The target was pantothenate synthetase from Bacteroidota: MKILTAKEELRKVVDGLKSENKTIGLVPTMGALHRGHLSLVERAVAQNNITIVSVFVNPTQFNNPDDLRSYPRTLDADVALLEKAGCKYVFAPKVEDIYTSDELGSPFQFDFEGLDKVMEGRFRPNHFNGVVQIVGKLFELASPDRAYFGEKDFQQLAIIRLMTKRYHPSVEIVACPIVREDSGLAMSSRNMLLSDNQRKVASHIYAVLAEGRQFVPNTPVAELKECTIAAIEQKPELKVEYFEIVDGNTLQNIEKWDDTSYVVGCITVYCGKVRLIDNICYKNIG

The starting design was a 65-residue minibinder: MTQEEAREFFSRYSVEELAERVLSEHIKSFRRLFYEALRRGNYTRAFLLFRLMKVIYRGELAQRR

A model of the two together, with the target as the first chain:
């Protein structure tokens, strides 16, 4: 396995692989890898000749400087995990290798077609601008046949699909299922910030979501939404920032279960100071 | 579960029996929502609230351990 830091090193490798008709799987990450990330890498290794993992804490997608500063950086541990998983190349650039000063100074412009105006987009200004910016740059550099993203970041995945269809149509976006702790809590690098008690309480989020799934379609959408929030907030450590039941393609709220064939619940919950996200598929016909 | 199926489920139990299945002083406000739904005949809402109270109770037992 080789660690590449310069864009020119990566392009040389990619050009060589393409000349040999090798397929490339790309797994973009910010590092601090857990079993959820490794599930993406394993799938990429299984489906492509060569797997490239990027490890880059992207400053343009952070709207909170303290979060950017405190984000865990564990490249040596990450590299060891990736070698064991069968990754062939790690691209670990520095900020100045990716961005000019002008790019850092102003938000990347992109027409999100309204996908950014709901849920996470309401609470994290310019976040998705930074996401499409870095993912687009990585696609240009790695020229992947397939790129792998987890379903936990549901809105991000929808936005990446839009960007890819518009500007990188040859890249197949592969959505990978949410990986969970035994308790049901979705895996996240930020779970390490939870106390032992907070971690036990946080498992309540998915327990409530999963129970609610059994009431589709007989319980009205508004009733399920209201009762889910109330049940989660019965734990004093938990505060729901948003819970939306949406069309899985447009991310717009639905009123009735039959409004679309693809219905997803997307939630953000604070457990103390730690922001946790999750989602659940209520219906997917098609 | 339909409104009729939920109504039949709740017809099998007294309020006292439901209270014994529903927990702790810590969920008094949520439990009030449940009893209000029952009183108004909104049995699908009541059944949803009943099931969610059981999820809360299982979590409380896990925390106590």
């Amino acid at each position: 396995m080789k660690i590449l830091t310069a864009k020119e090193e990566l392009r040389k490798v990619v050009d060589g692989l393409k000349s040999e008709n090798k397929t490339i799987g790309l797994v973009p990450t910010m590092g601090a890898l857990h079993r959820g990330h490794l599930s993406l890498v394993e799938r990429a290794v299984a489906q492509n000749n060569i797997t490239i993992v990027s490890v880059f804490v992207n400053p343009t997608q952070f709207n909170n400087p303290d979060d950017l500063r405190s984000y865990p950086r564990t490249l040596d541990a990450d590299v060891a995990l990736l070698e064991k998983a069968g990754c062939k190349y790690v691209f670990a650039p520095k900020v100045e290798d990716i961005y000019t000063s002008d790019e850092l100074g102003s938000p990347f412009q992109f027409d999100f077609e309204g996908l950014d105006k709901v849920m996470e987009g309401r609470f994290r200004p310019n976040h998705f601008n930074g996401v499409v910016q870095i993912v687009g740059k990585l696609f240009e550099l790695a020229s992947p046949d397939r790129a792998y993203f987890g379903e936990k970041d549901f809105q991000q995945l929808a936005i990446i699909r839009l960007m890819t269809k518009r500007y990188h149509p040859s890249v197949e976006i592969v959505a990978c299922p949410i990986v969970r702790e035994d308790s049901g809590l979705a895996m996240s690098s930020r779970n390490m910030l939870l106390s032992d008690n907070q971690r036990k309480v946080a498992s309540h989020i998915y327990a409530v979501l999963a129970e609610g799934r059994q009431f589709v379609p007989n319980t009205p959408v508004a009733e399920l939404k209201e009762c889910t929030i109330a049940a989660i907030e019965q734990k004093p450590e938990l505060k729901v920032e948003y819970f939306e039941i949406v069309d899985g393609n447009t991310l717009q709220n639905i009123e009735k279960w039959d409004d679309t064939s693809y219905v997803v619940g997307c939630i953000t919950v604070y457990c103390g100071k730690v922001r946790l996200i999750d989602n659940i598929c209520y219906k997917n016909i098609g | 579960m339909t409104q009729e199926e939920a109504r039949e489920f709740f017809s099998r139990y007294s309020v006292e029996e439901l209270a014994e299945r529903v927990l702790s002083e810590h969920i008094k406000s949520f439990r009030r929502l449940f009893y209000e739904a029952l009183r108004r005949g909104n049995y699908t809402r009541a059944f949803l609230l009943f099931r969610l109270m059981k999820v809360i109770y299982r979590g409380e037992l896990a925390q106590r351990r």

The site was a largely helical surface; below, residues numbered 200 or higher belong to the target and the rest to the binder. Binder helices 3 and 4 covered a nonpolar patch including F215, L224, C227, A230 and A231, bordered by the acidic E211, E223 and E226. All structures and outcomes were computed predictions, not laboratory measurements.

## L48W

L48, in helix 4 of the starting design, lay against F215, L224 and C227. Mutation to tryptophan was predicted to reduce binding. The mutant could not be placed reliably on the target, possibly because the indole was too bulky for the space leucine had filled.

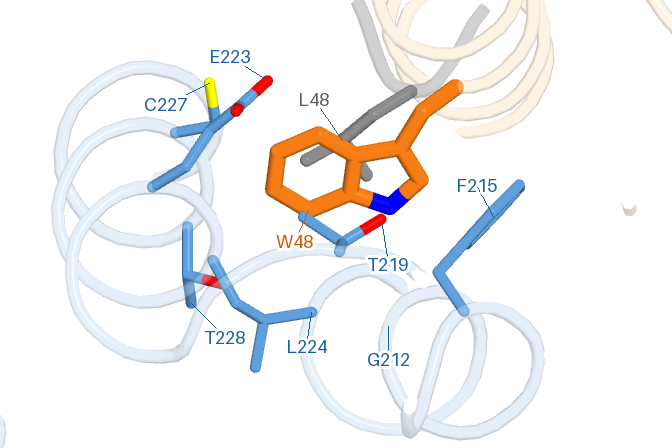
L48W near F215, L224 and C227, with the old side chain gray, the new one orange and target residues blue. In every panel, a dashed line is a polar contact in that particular model; the text follows the consensus of the predictions, so the two can differ.

## F30L and L33M

In helix 3, F30 contacted A230, A231 and Q234, while L33 had no consistent partner. The double mutant was predicted to be a far better binder and became the current lead. L30 kept the same neighbours, M33 reached A230, and S29 gained a hydrogen bond to Q234. The helix may have settled more snugly over the small alanines, although neither mutation could be credited alone.

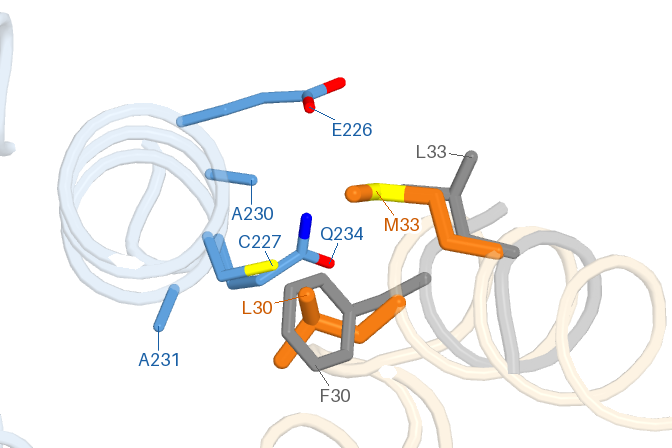
F30L and L33M beside target residues A230, A231 and Q234.

## M1Q and M33K

The terminal M1 grazed N218, and M33 rested on A230. The modelled consequence of mutating both was a loss of binding. Q1 remained marginal, while K33 retained A230 and formed a salt bridge with E226. The charge pair may not have repaid the cost of partly burying lysine, though M1Q could also have contributed.

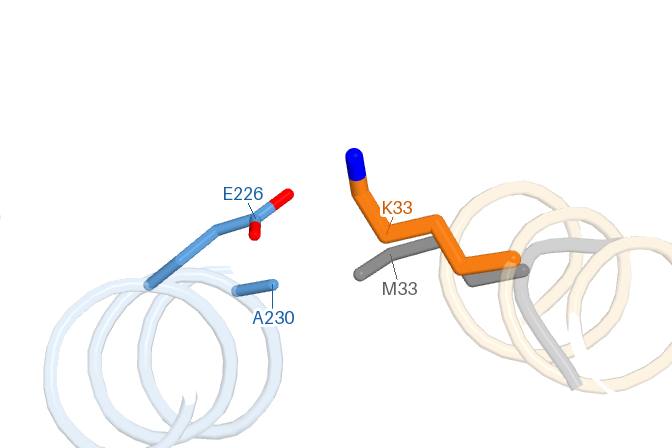
M33K with target residues E226 and A230.

## N42K and I56Q

Loop residue N42 lightly touched E223, and I56 in helix 4 lay against H204 and Q234. The prediction classed this mutant as affinity-reducing. K42 found no stable partner, Q56 kept only H204, and R45 lost its packing against E223. Polar glutamine may have filled the space less well than isoleucine, but the two effects were not separated.

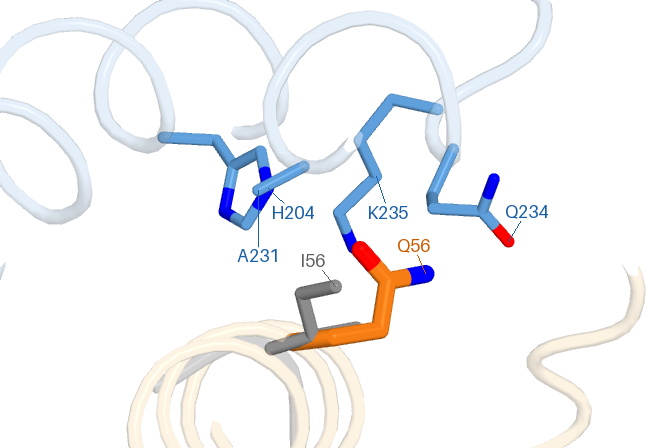
I56Q among target residues H204, A231, Q234 and K235.

## F47Y

F47 in helix 4 met the ring of F215. Its mutation to tyrosine appeared inconsequential for predicted binding and was not retained. Y47 made the same contact, suggesting that the shared aromatic ring did the work.

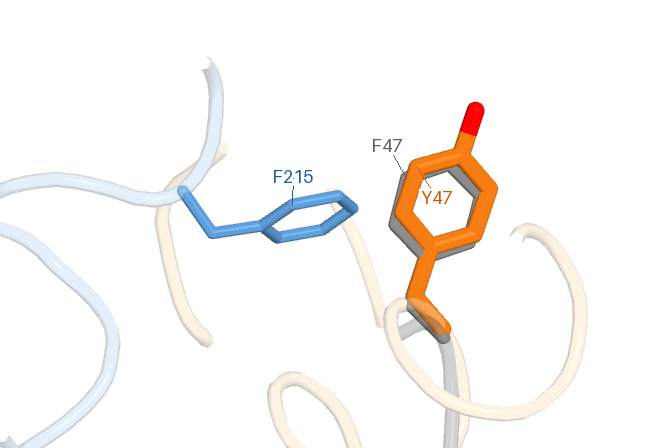
F47Y next to target residue F215.

## L30Y

L30 covered A230, A231 and Q234. Tyrosine here reduced predicted binding relative to the current lead. Y30 kept those partners and L52 gained V208, but the hydrogen bond from S29 to Q234 disappeared. That bond had also been absent with F30, so an aromatic ring may have held helix 3 too far from the target.

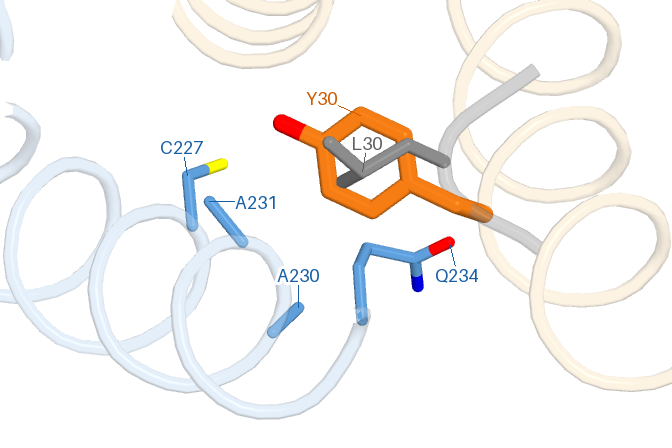
L30Y facing target residues A230, A231 and Q234.

## L23P and R45K

Loop residue L23 had no regular target contact; R45 in helix 4 lay along E223 and C227 and formed salt bridges with E223 and E226. Computed binding moved upward, and this mutant became the current lead. K45 kept the packing but only the E226 bridge, and P23 stayed off the interface. Contact with Q234 passed from I56 to I27, while I56 gained V208 and a backbone hydrogen bond to K235. Either loop stiffening by proline or the shorter lysine could have prompted this adjustment.

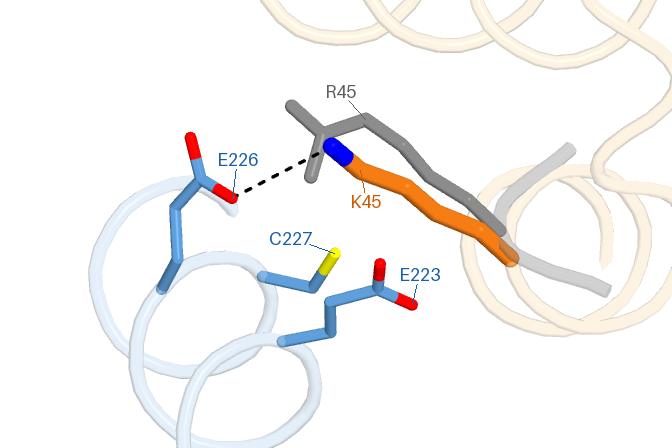
R45K with target residues E223, E226 and C227.

## I27V and M33K

Loop residue I27 leaned on Q234, and M33 on E226 and A230. The double mutant was expected to be a far poorer binder than the current lead. V27 scarcely reached Q234, and K33 exchanged its packing for a salt bridge with E226. Lost packing at the two positions plausibly outweighed the charge pair.

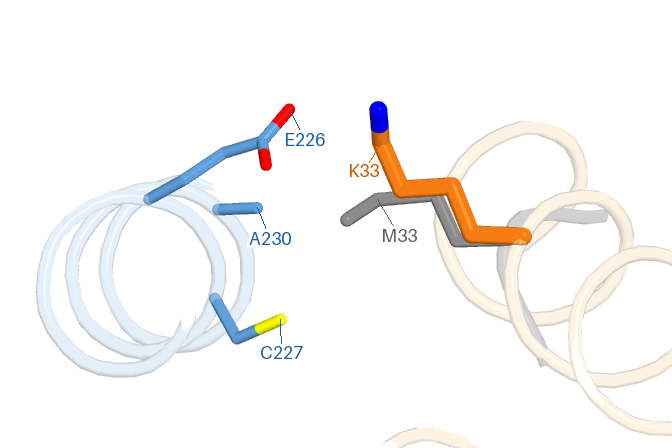
M33K near target residues E226, C227 and A230.

## G59Q

G59 in helix 4 made no lasting contact with the target. Glutamine brought a predicted gain in complex formation and was carried forward. Q59 formed hydrogen bonds with the K200 backbone, S203 and H204, and also lay against H204. Its amide, both donor and acceptor, probably suited this polar edge, and replacing glycine may also have steadied the helix.

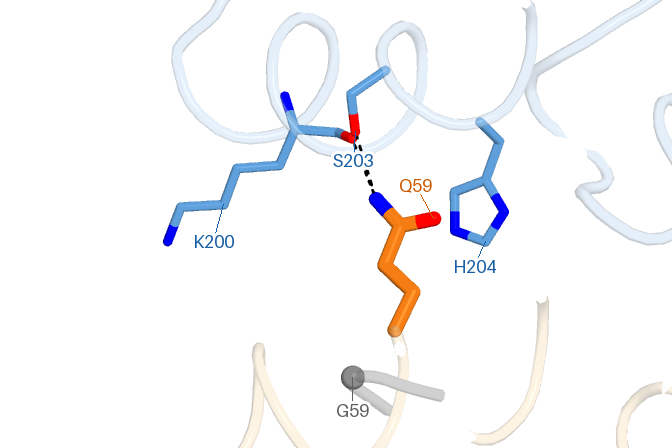
G59Q with target residues K200, S203 and H204.

## F10L and F47Y

F10 in helix 1 lay outside the interface, while F47 contacted F215. This mutant was computed to be affinity-reducing. Neither position changed partners, so the contacts offered no explanation. Because F47Y had been neutral in an earlier lead, F10L was the likelier cause, perhaps through the binder's own fold.

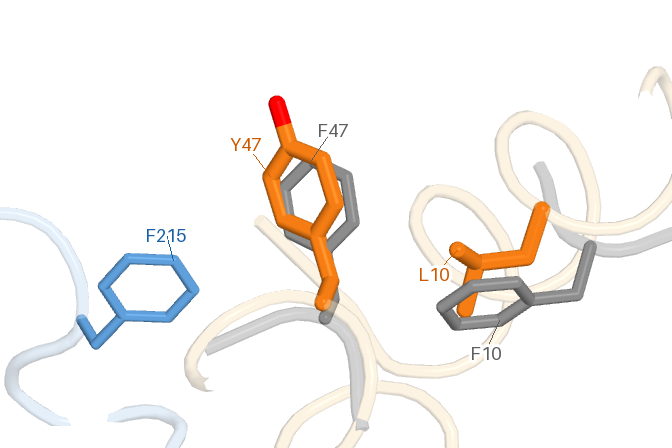
F47Y and F10L, shown with target residue F215.

## S29T and Q63N

S29 formed a hydrogen bond with Q234, and Q63, late in helix 4, brushed K200, V201 and K235. Together the mutations appeared highly detrimental to modelled binding. No dependable bound arrangement emerged. Threonine's branching may have disturbed helix 3, or asparagine may have lacked reach, but the cause remained unresolved.

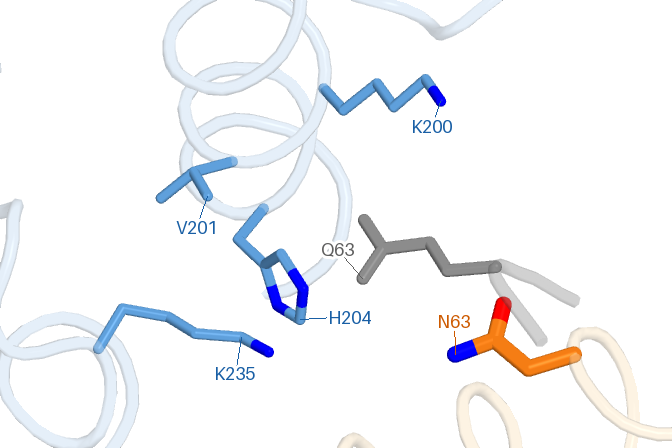
Q63N overlaid on the earlier design's pose, near target residues K200, V201 and K235.

## L30M

L30 sat over A230, A231 and Q234. Methionine here sharply reduced predicted binding, and the mutant's position on the target became uncertain. Taken with the aromatic variants, this suggested that hydrophobicity was insufficient and that leucine's compact, branched shape mattered.

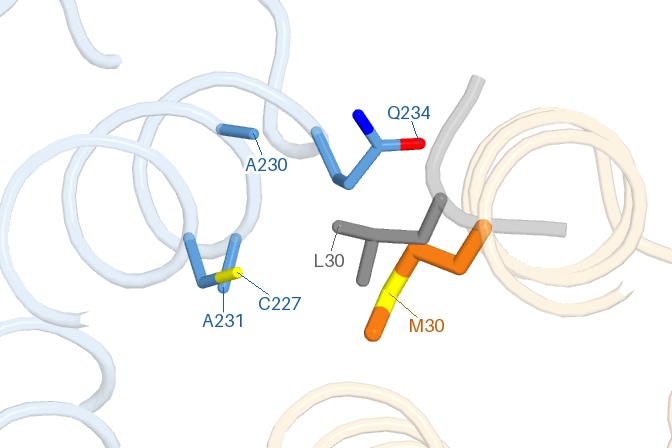
L30M overlaid on the earlier design's pose, near target residues A230, A231 and Q234.

## T2H and I27H

Loop residues T2 and I27 only skimmed N218 and Q234, respectively. With histidine at both positions, predicted binding moved downward. Both contacts stayed faint, but V55 lost A207, and I56 traded H204 and Q234 for V208. A new salt bridge from E60 to K235 apparently did not offset this altered seating of helix 4.

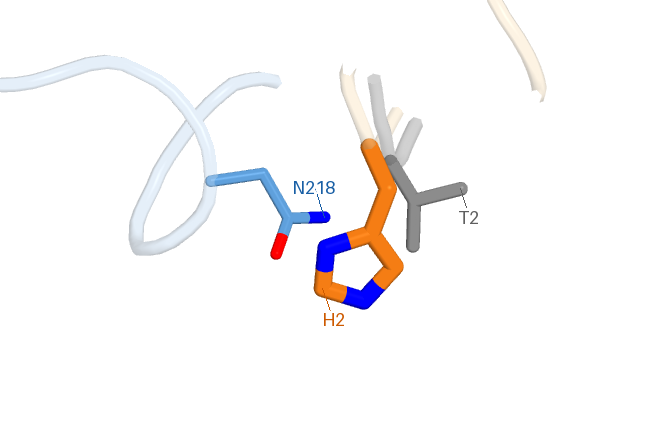
T2H beside target residue N218.

## H26S

Loop residue H26 made glancing contact with Q234. The serine mutant was predicted to bind more poorly than the current lead. S26 touched Q234 just as lightly, so the target contacts did not account for the decline.

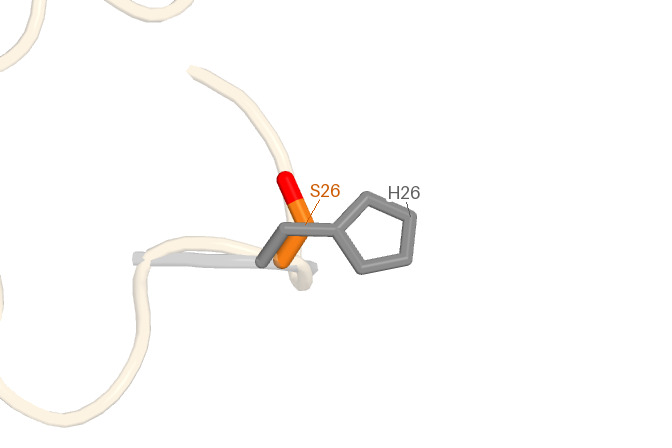
H26S, with no target residue close enough to be drawn.

## M33R

M33 lay across E226, C227 and A230. Arginine caused a large loss in predicted binding. R33 kept A230 and formed a salt bridge with E226 but gave up C227, while Q63 gained a hydrogen bond to the K200 backbone. In agreement with both M33K double mutants, this single mutation suggested that nonpolar packing mattered more here than complementary charge.

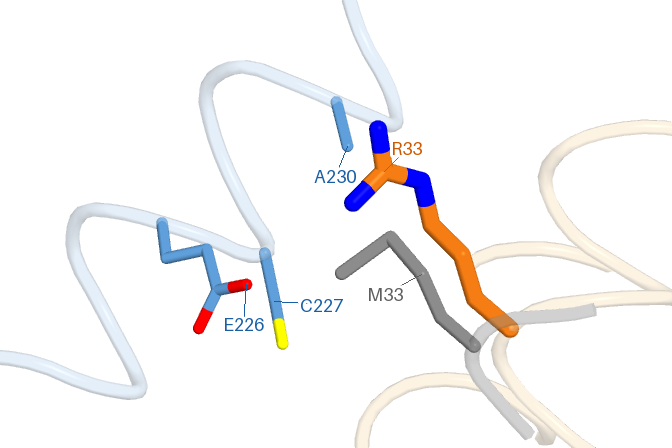
M33R with target residues E226, C227 and A230.

## I27S and V55R

I27 lay at the fringe of Q234, and V55 in helix 4 contacted A207 and E211. The mutant was predicted to be strongly affinity-reducing. S27 remained peripheral, whereas R55 kept both partners and added a salt bridge with E211. Arginine may have been costly to accommodate in valine's place, or serine may have loosened the loop.

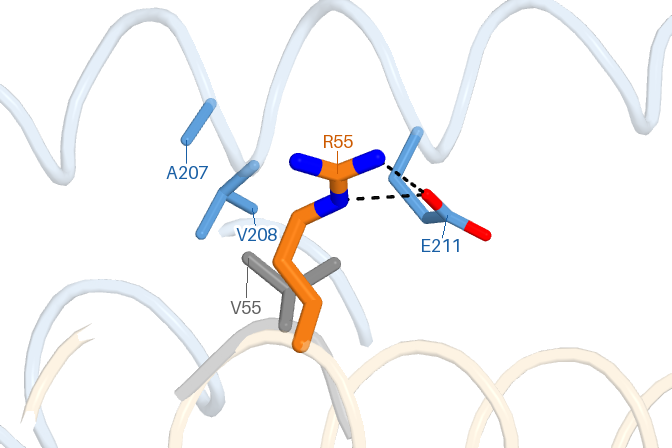
V55R among target residues A207, V208 and E211.

## The final design and the target's preferences

The best design carried L23P, F30L, L33M, R45K and G59Q: MTQEEAREFFSRYSVEELAERVPSEHIKSLRRMFYEALRRGNYTKAFLLFRLMKVIYRQELAQRR

It had a confidently modelled interface and was predicted to bind far better than the starting design.

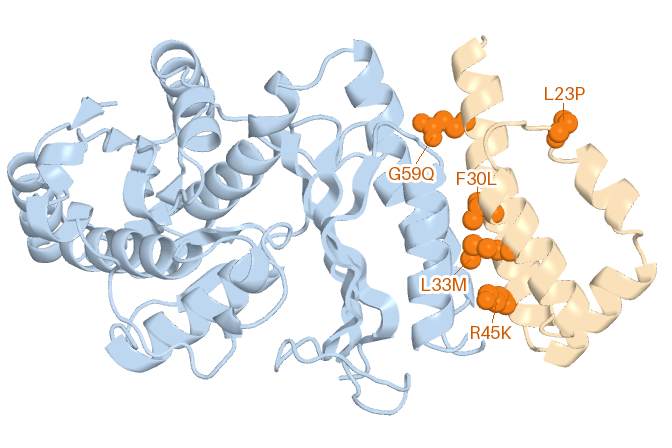
The final complex, with the target pale blue, the binder pale orange and side chains that differ from the start as orange spheres.

The predictions favored a closely fitted nonpolar centre: leucine at binder position 30 over A230 and A231, methionine at 33 across C227 and A230, leucine at 48 against F215 and L224, and phenylalanine or tyrosine at 47 beside F215. L49, L52, V55 and I56 completed this surface, though none was mutated alone. At the rim, the favored design was polar, with Q59 reaching K200, S203 and H204, S29 bonding to Q234, N42 to E223, and K45 and R51 pairing with E226 and E211.

The predictions disfavored tryptophan at 48, tyrosine or methionine at 30, positive charge at 33 and serine at 26. Arginine at 55, glutamine at 56 and replacements of F10, I27, S29 or Q63 also fared poorly, although these were seen only in double mutants. Despite the site's acidic border, every mutant that replaced a nonpolar contact residue with a salt-bridging one was predicted to bind less well.